# Side-chain swaps in a minibinder against a DUF3783 domain-containing protein

The target, a DUF3783 domain-containing protein from Oscillospiraceae: MPKQTLLLYDPHGAPWVPKLRQMCAIQGLRLRTVEDADLGRPVAALAEGLRPAGEVQPFPPIPEPVLVFCSVGSQQLDRLLQALRKMEVPRTCLKAVLTQSNAQWPFYTLYEELSREREAMPG

The starting minibinder, 67 residues long: QEEEVEAEEGETPEAFARRAAARGRPRVRPSPASDFVFVRVGNLVAIFFSAEVDGRRRHRVYFRPRQ

Co-folded model of the target and the binder:
């Protein structure tokens, strides 16, 4: 069974990240970071820490944090969202779940979708 | 009287979103104060959020109309 994982891309050292690391430890969530060099790698590969040798499609830097929840249950996800509120993670922070549909996307492509979806949010 | 779809014990977000989509259009919309998580299932993008109803937190899903 895949290990429950939170992927974090944090380009600027957000002040809430240390509390996020603590939350992951308490919740038994493996925290993995995504670096600029990894933006062309599939999201599922990053969730498992796989960085095969060879060329990776280059992408520009992402200007903001991105969180991806991997292999977590729906009720667990709800608890994690509550925890994020207590840590002062901005509600506008881009957050997604790894699914079969986005598993093979470059991480950057997932970011582009999230950015579009946030812009299209009601209200 | 229709009820909103709720996540079942052990259900993955992907499975929940798929089941909620089959039930039709949810009535509960996220508020501006809600945290949002996006879940892509095929050609749909579900928006997951938490809402409190009668003192209980409930995991909700909303599907934005397609453009």
């Amino acid at each position: 069974m895949p290990k429950q994982t939170l992927l974090l891309y944090d380009p600027h050292g957000a002040p809430w990240v240390p509390k996020l690391r603590q939350m992951c430890a308490i919740q038994g969530l493996r925290l993995r970071t995504v670096e600029d060099a990894d933006l062309g790698r599939p999201v599922a590969a990053l969730a498992e820490g796989l960085r095969p040798a060879g060329e990776v499609q280059p992408f520009p830097p992402i200007p903001e944090p991105v969180l991806v929840f991997c292999s977590v249950g729906s009720q667990q996800l709800d608890r994690l969202l509550q925890a994020l509120r207590k840590m002062e993670v901005p509600r506008t922070c881009l957050k997604a779940v790894l699914t079969q549909s986005n598993a093979q996307w470059p991480f950057y492509t997932l970011y582009e979708e999230l950015s579009r979806e946030r812009e299209a949010m009601p209200g | 009287q229709e009820e909103e779809v709720e996540a079942e014990e052990g259900e993955t977000p992907e499975a929940f979103a798929r089941r909620a989509a089959a039930r039709g259009r949810p009535r509960v919309r996220p508020s501006p104060a809600s945290d949002f998580v996006f879940v892509r299932v095929g050609n749909l993008v579900a928006i997951f959020f938490s809402a409190e109803v009668d003192g209980r937190r409930r995991h909700r899903v909303y599907f934005r109309p397609r453009q």

The binder's first strand pairs with the target's backbone at Lys95 and Val97. On one side lies a target helix bearing Ser74, Leu77, Asp78 and Leu81. On the other lie the target's Glu113, Leu114 and Glu117, followed by a loop carrying Met121 and Pro122.

Nothing here is measured: every structure and outcome is a prediction. Each design is built on the baseline, the best sequence so far, and compared with it.

## Design 1: I47A/R64L

The predicted verdict on I47A/R64L is a much improved binder. Binder Arg64 forms a salt bridge with target Glu117, whereas Leu64 rests against that glutamate and target Met121. The smaller binder Ala47 still reaches the methionine, and binder Arg40 picks up the bridge to Glu117. The pair plausibly adds nonpolar contact while keeping the charge partnered. Both swaps enter the baseline.

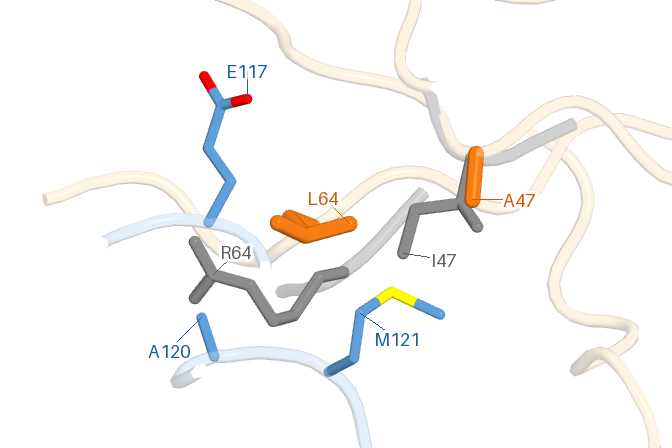
I47A/R64L near target Glu117, Ala120 and Met121, with old side chains gray, new ones orange and target residues blue. These views use one predicted model apiece and draw its polar contacts as dashes; the discussion ignores those that don't recur across predictions.

## Design 2: A7L/R40E

The A7L/R40E variant is predicted to bind far worse, and it cannot be placed reliably on the target. In the baseline, binder Ala7 only grazes target Ser74, while binder Arg40 bridges to target Glu113 and Glu117. A glutamate facing those acids would probably be repelled. The baseline stands.

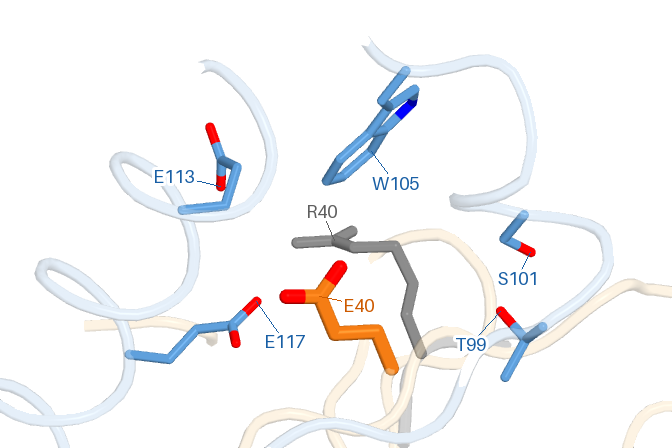
R40E laid onto the baseline pose, beside target Trp105, Glu113 and Glu117.

## Design 3: P13V/F38R

Modelled binding after P13V/F38R is sharply reduced. Binder Val13 keeps most of the proline's contacts. Binder Phe38 lies against target Leu114, Glu117, Arg118 and Met121; arginine preserves the strand pairing and bridges to Glu117, but leaves Arg118 and Met121. Binder Ala47 also loses the methionine. The new salt bridge may be poor payment for the ring's packing. Neither swap is kept.

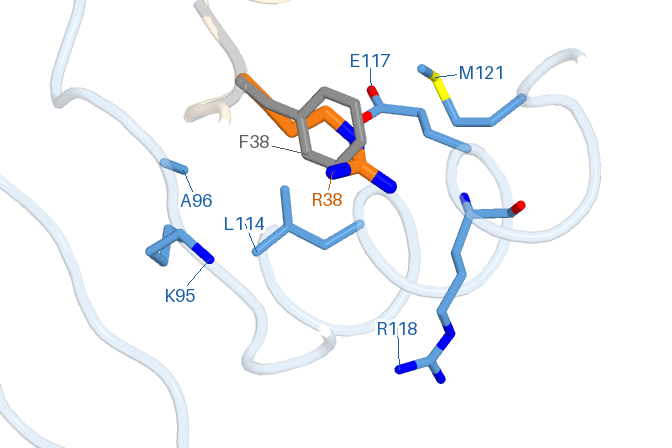
F38R among target Leu114, Glu117, Arg118 and Met121.

## Design 4: D35V/F48D

D35V/F48D is flagged for a large predicted affinity loss, with no dependable model of the complex. The swaps remove binder Asp35, which pairs with target Arg85, and binder Phe48, which covers target Ser74, Leu77 and Leu81. Burying a carboxylate against leucines is generally costly, though the missing salt bridge could also matter. Both swaps are dropped.

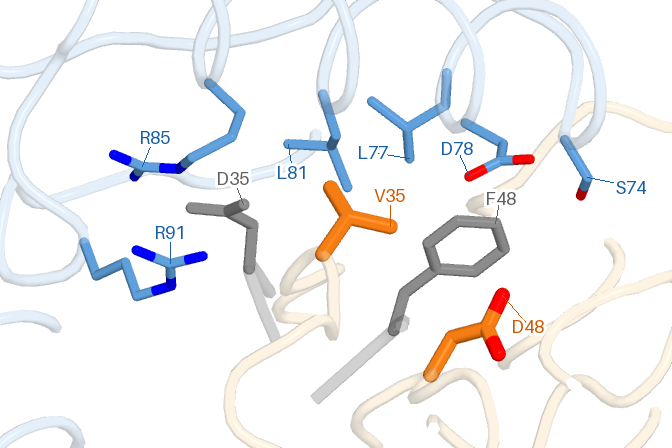
D35V/F48D laid onto the baseline pose, near target Leu77, Leu81, Arg85 and Arg91.

## Design 5: R29P/F36Y

Versus the baseline, R29P/F36Y is predicted to bind better. Binder Pro29 settles against target Pro122, which the arginine hardly reaches, and binder Tyr36 keeps the phenylalanine's contact with target Met121. Proline may also stiffen the loop, but the two contributions cannot be separated. This design becomes the baseline.

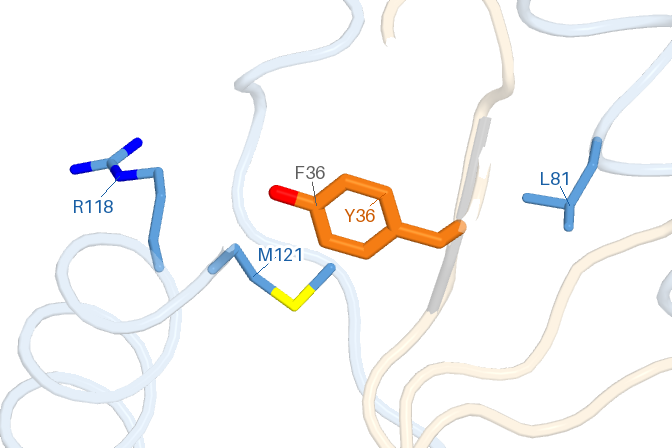
F36Y with target Leu81, Arg118 and Met121.

## Design 6: P13I/A33I

In the P13I/A33I variant, the computed hold on the target is weaker. Binder Ile13 meets the same residues as proline, while binder position 33 trades a backbone hydrogen bond to target Arg85 for contact with target Met121. Binder Glu11 loses its hydrogen bonds to target Ser74, and binder Pro30 leaves the methionine, suggesting that added bulk shifts the loops. The baseline stays.

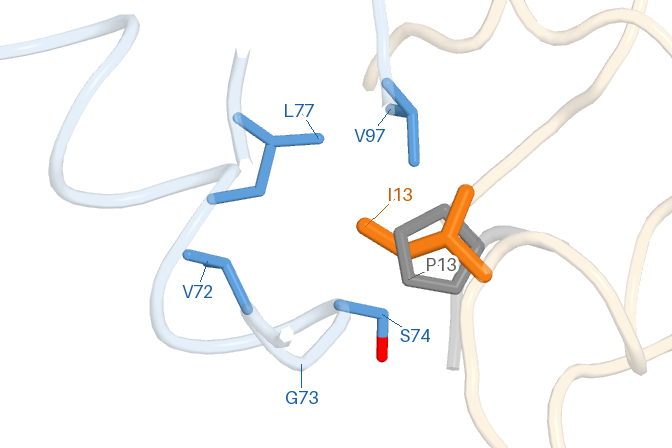
P13I beside target Gly73, Ser74, Leu77 and Val97.

## Design 7: P29R/H59Y

For P29R/H59Y, the predicted verdict is an impaired binder. Both positions keep their partners: binder Arg29 touches target Pro122, and binder Tyr59 touches target Ser74 and Asp78. However, binder Phe48 comes away from target Ser74 and Leu77, perhaps crowded by the tyrosine. The swaps are discarded.

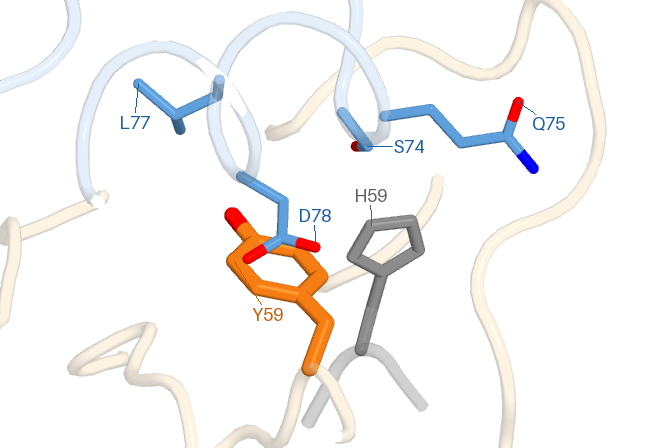
H59Y near target Ser74, Leu77 and Asp78.

## Design 8: A33D/F48Y

The A33D/F48Y variant is expected to bind worse. Binder Asp33 lacks the alanine's backbone hydrogen bond to target Arg85 and forms no salt bridge in its place. Binder Tyr48 retains the ring's contacts and hydrogen-bonds to the backbone of target Ser74, which may not repay the cost of stripping water from its hydroxyl. Neither swap carries forward.

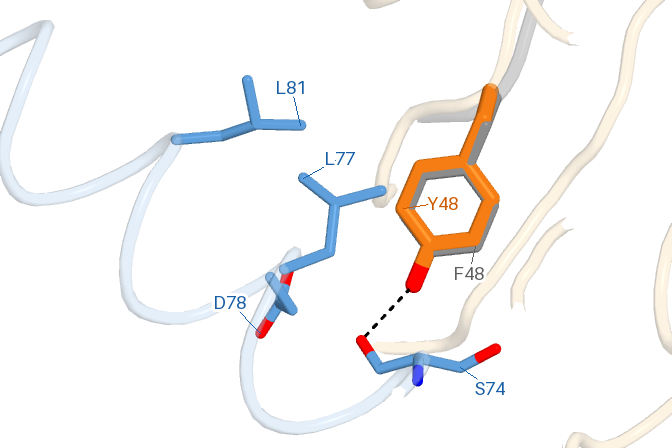
F48Y beside target Ser74, Leu77, Asp78 and Leu81.

## Design 9: P29R/L64F

Predicted binding after P29R/L64F is reduced. Binder Phe64 stays on target Met121 but exchanges target Glu117 for Ala120, and binder Tyr62 loses the methionine. Binder Arg29 still meets target Pro122. Crowding by the ring or a looser loop could be responsible. The baseline is unchanged.

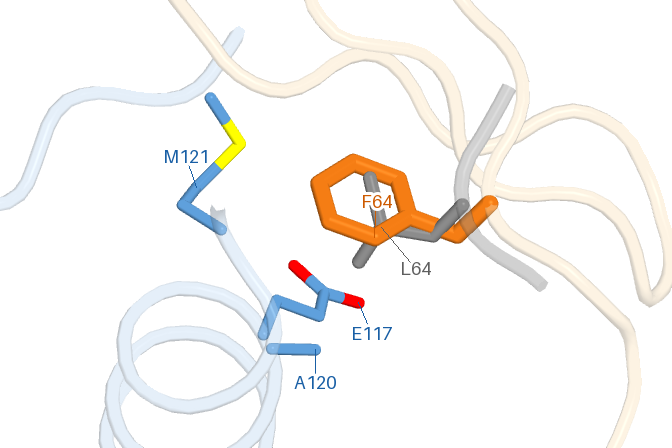
L64F with target Glu117, Ala120 and Met121.

## Design 10: F38R/F48Y

F38R/F48Y is flagged for a steep fall in computed affinity. Binder Arg38 bridges to target Glu117 and hydrogen-bonds to the backbone of target Leu114, while binder Tyr48 bonds to that of target Ser74. Yet position 38 again loses target Arg118 and Met121, so packing appears to outweigh these polar gains. Both swaps are set aside.

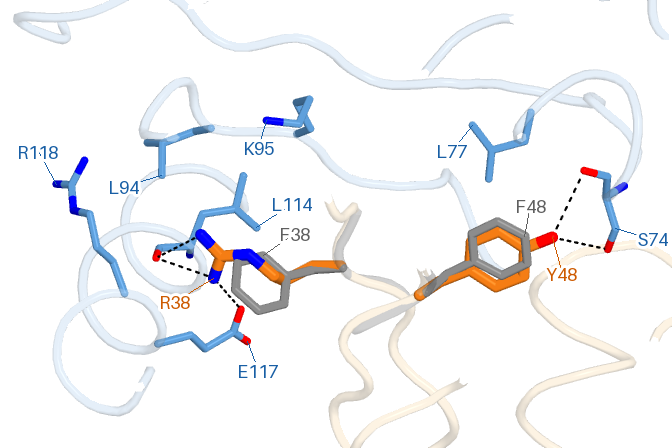
F38R/F48Y near target Ser74, Leu77, Leu114 and Glu117.

## Design 11: F48N/S50N

Against the baseline, F48N/S50N is predicted to bind far worse. Binder Asn48 gives up the ring's contacts with target Ser74 and Leu77. Binder Asn50 hydrogen-bonds to target Asp78 as serine does, but binder Arg57 loses its salt bridge to that acid. Both losses probably loosen the fit along this helix. The baseline holds.

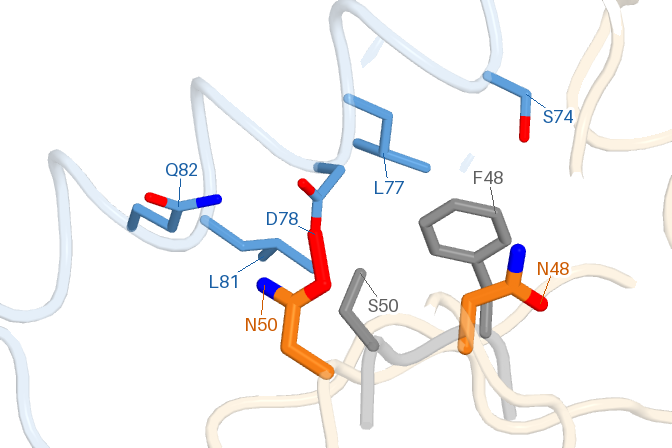
F48N/S50N along target Ser74, Leu77, Asp78 and Leu81.

## Design 12: A33Q/H59K

In the A33Q/H59K variant, modelled binding is about as strong as in the baseline. Binder Gln33 loses the backbone hydrogen bond to target Arg85. Binder Lys59 keeps the histidine's contacts with target Ser74 and Asp78 and adds Gln75. A flexible, positive side chain seems acceptable beside this acid, although opposing effects could be cancelling. The swaps are not adopted.

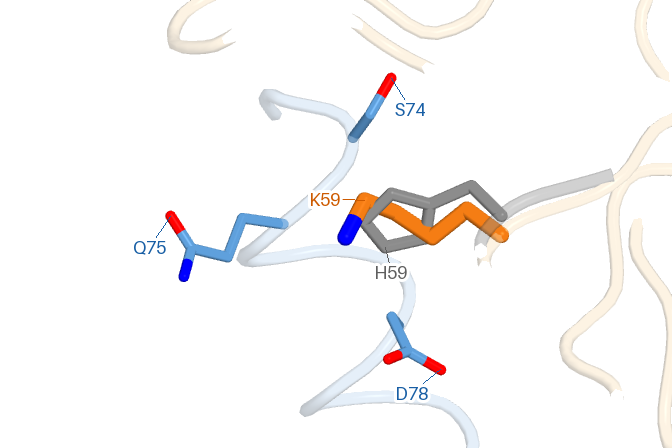
H59K beside target Ser74, Gln75 and Asp78.

## Design 13: F38R/H59Y

The computed verdict on F38R/H59Y is a severely impaired binder. Binder Arg38 again bridges to target Glu117 and leaves target Met121, as does binder Ala47. Binder Tyr59 gains hydrogen bonds to the target helix, but binder Phe48 loses target Ser74 and Leu77, as in design 7. Nonpolar contact seems to suffer on both sides of the strand. Neither swap is retained.

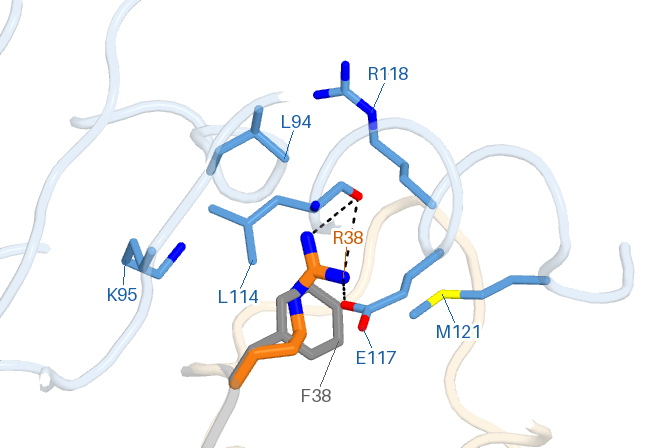
F38R with target Lys95, Leu114, Glu117 and Met121.

## Design 14: S34N/D35K

The S34N/D35K variant is predicted to bind far worse, and its placement is uncertain. In the baseline, binder Ser34 and Asp35 only skim the target, so lost contacts explain little. Charge acts at a distance, however, and target Arg85 and Arg91 may repel the lysine. The baseline remains.

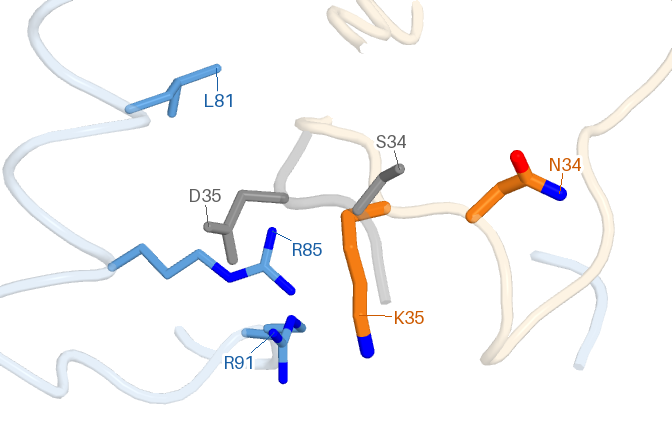
S34N/D35K laid onto the baseline pose, near target Leu81, Arg85 and Arg91.

## Design 15: E11N/F48M

Expected binding after E11N/F48M is reduced. Binder Asn11 keeps the backbone-to-backbone hydrogen bond with target Ser74 but not the glutamate's other bond to it. Binder Met48 merely brushes the surface that the ring covers, and binder Val37 loses target Leu81. Being nonpolar may not be enough at position 48. Both swaps are left behind.

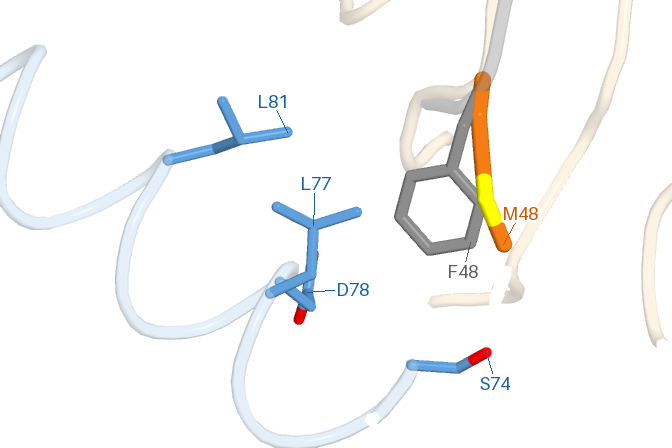
F48M near target Ser74, Leu77 and Leu81.

## Design 16: A33W/Y62I

A33W/Y62I is flagged for a predicted affinity loss. Binder Trp33 scarcely reaches the target and loses the backbone hydrogen bond to target Arg85. Binder Ile62 keeps the tyrosine's contact with target Pro122 but not Met121, which binder Pro30 also leaves. Uncovering the methionine may contribute. The swaps are not kept.

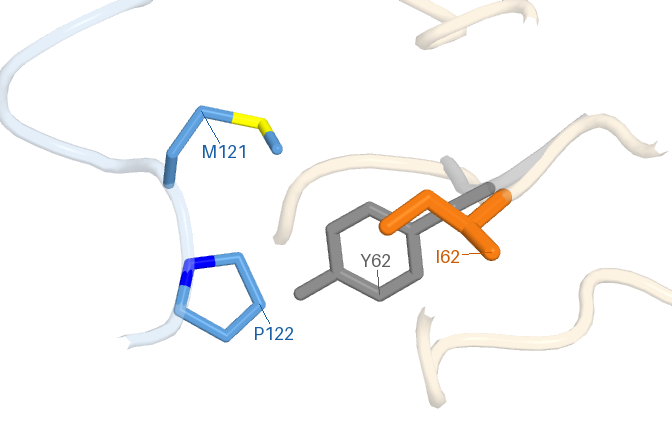
Y62I beside target Met121 and Pro122.

## What the predictions favor

The best overall is design 5, which carries R29P/F36Y/I47A/R64L. It is predicted to bind far better than the start, with a confidently modelled interface.

Its sequence: QEEEVEAEEGETPEAFARRAAARGRPRVPPSPASDYVFVRVGNLVAAFFSAEVDGRRRHRVYFLPRQ

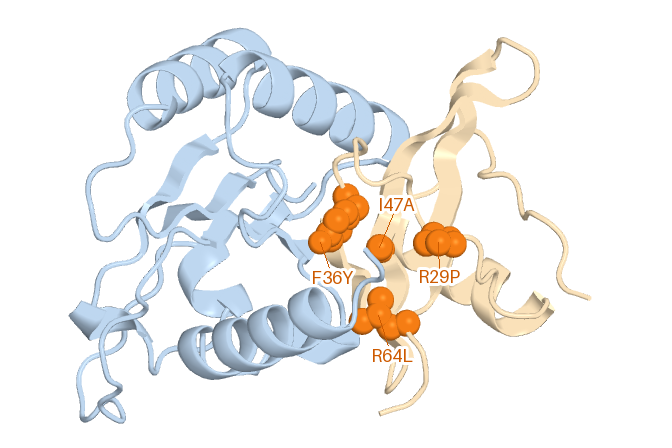
The final complex, with the target pale blue, the binder pale orange and the R29P/F36Y/I47A/R64L side chains as orange spheres.

Because the swaps come in pairs, preferences at single positions are inferences. The predictions favor a paired binder strand with nonpolar Val37 and Val39, aromatic Phe38, and positive Arg40 facing target Glu113 and Glu117. Around target Met121 and Pro122, they favor a largely nonpolar rim of binder Pro29, Pro30, Tyr36, Ala47, Tyr62 and Leu64.

Along the opposite helix, binder Pro13 and Phe48 cover target Leu77, while polar Ser50 and positive Arg57 on the binder engage target Asp78. Binder position 59 appears to accept histidine or lysine, and the loop near target Arg85 is well served by a small residue at 33 and an acid at 35.

The binder changes to avoid are charge reversal at 35 or 40, arginine at 38, small polar residues at 48 and, less certainly, branched residues at 13 or tyrosine at 48 or 59. In these models, a new hydrogen bond or salt bridge does not make up for lost aromatic packing.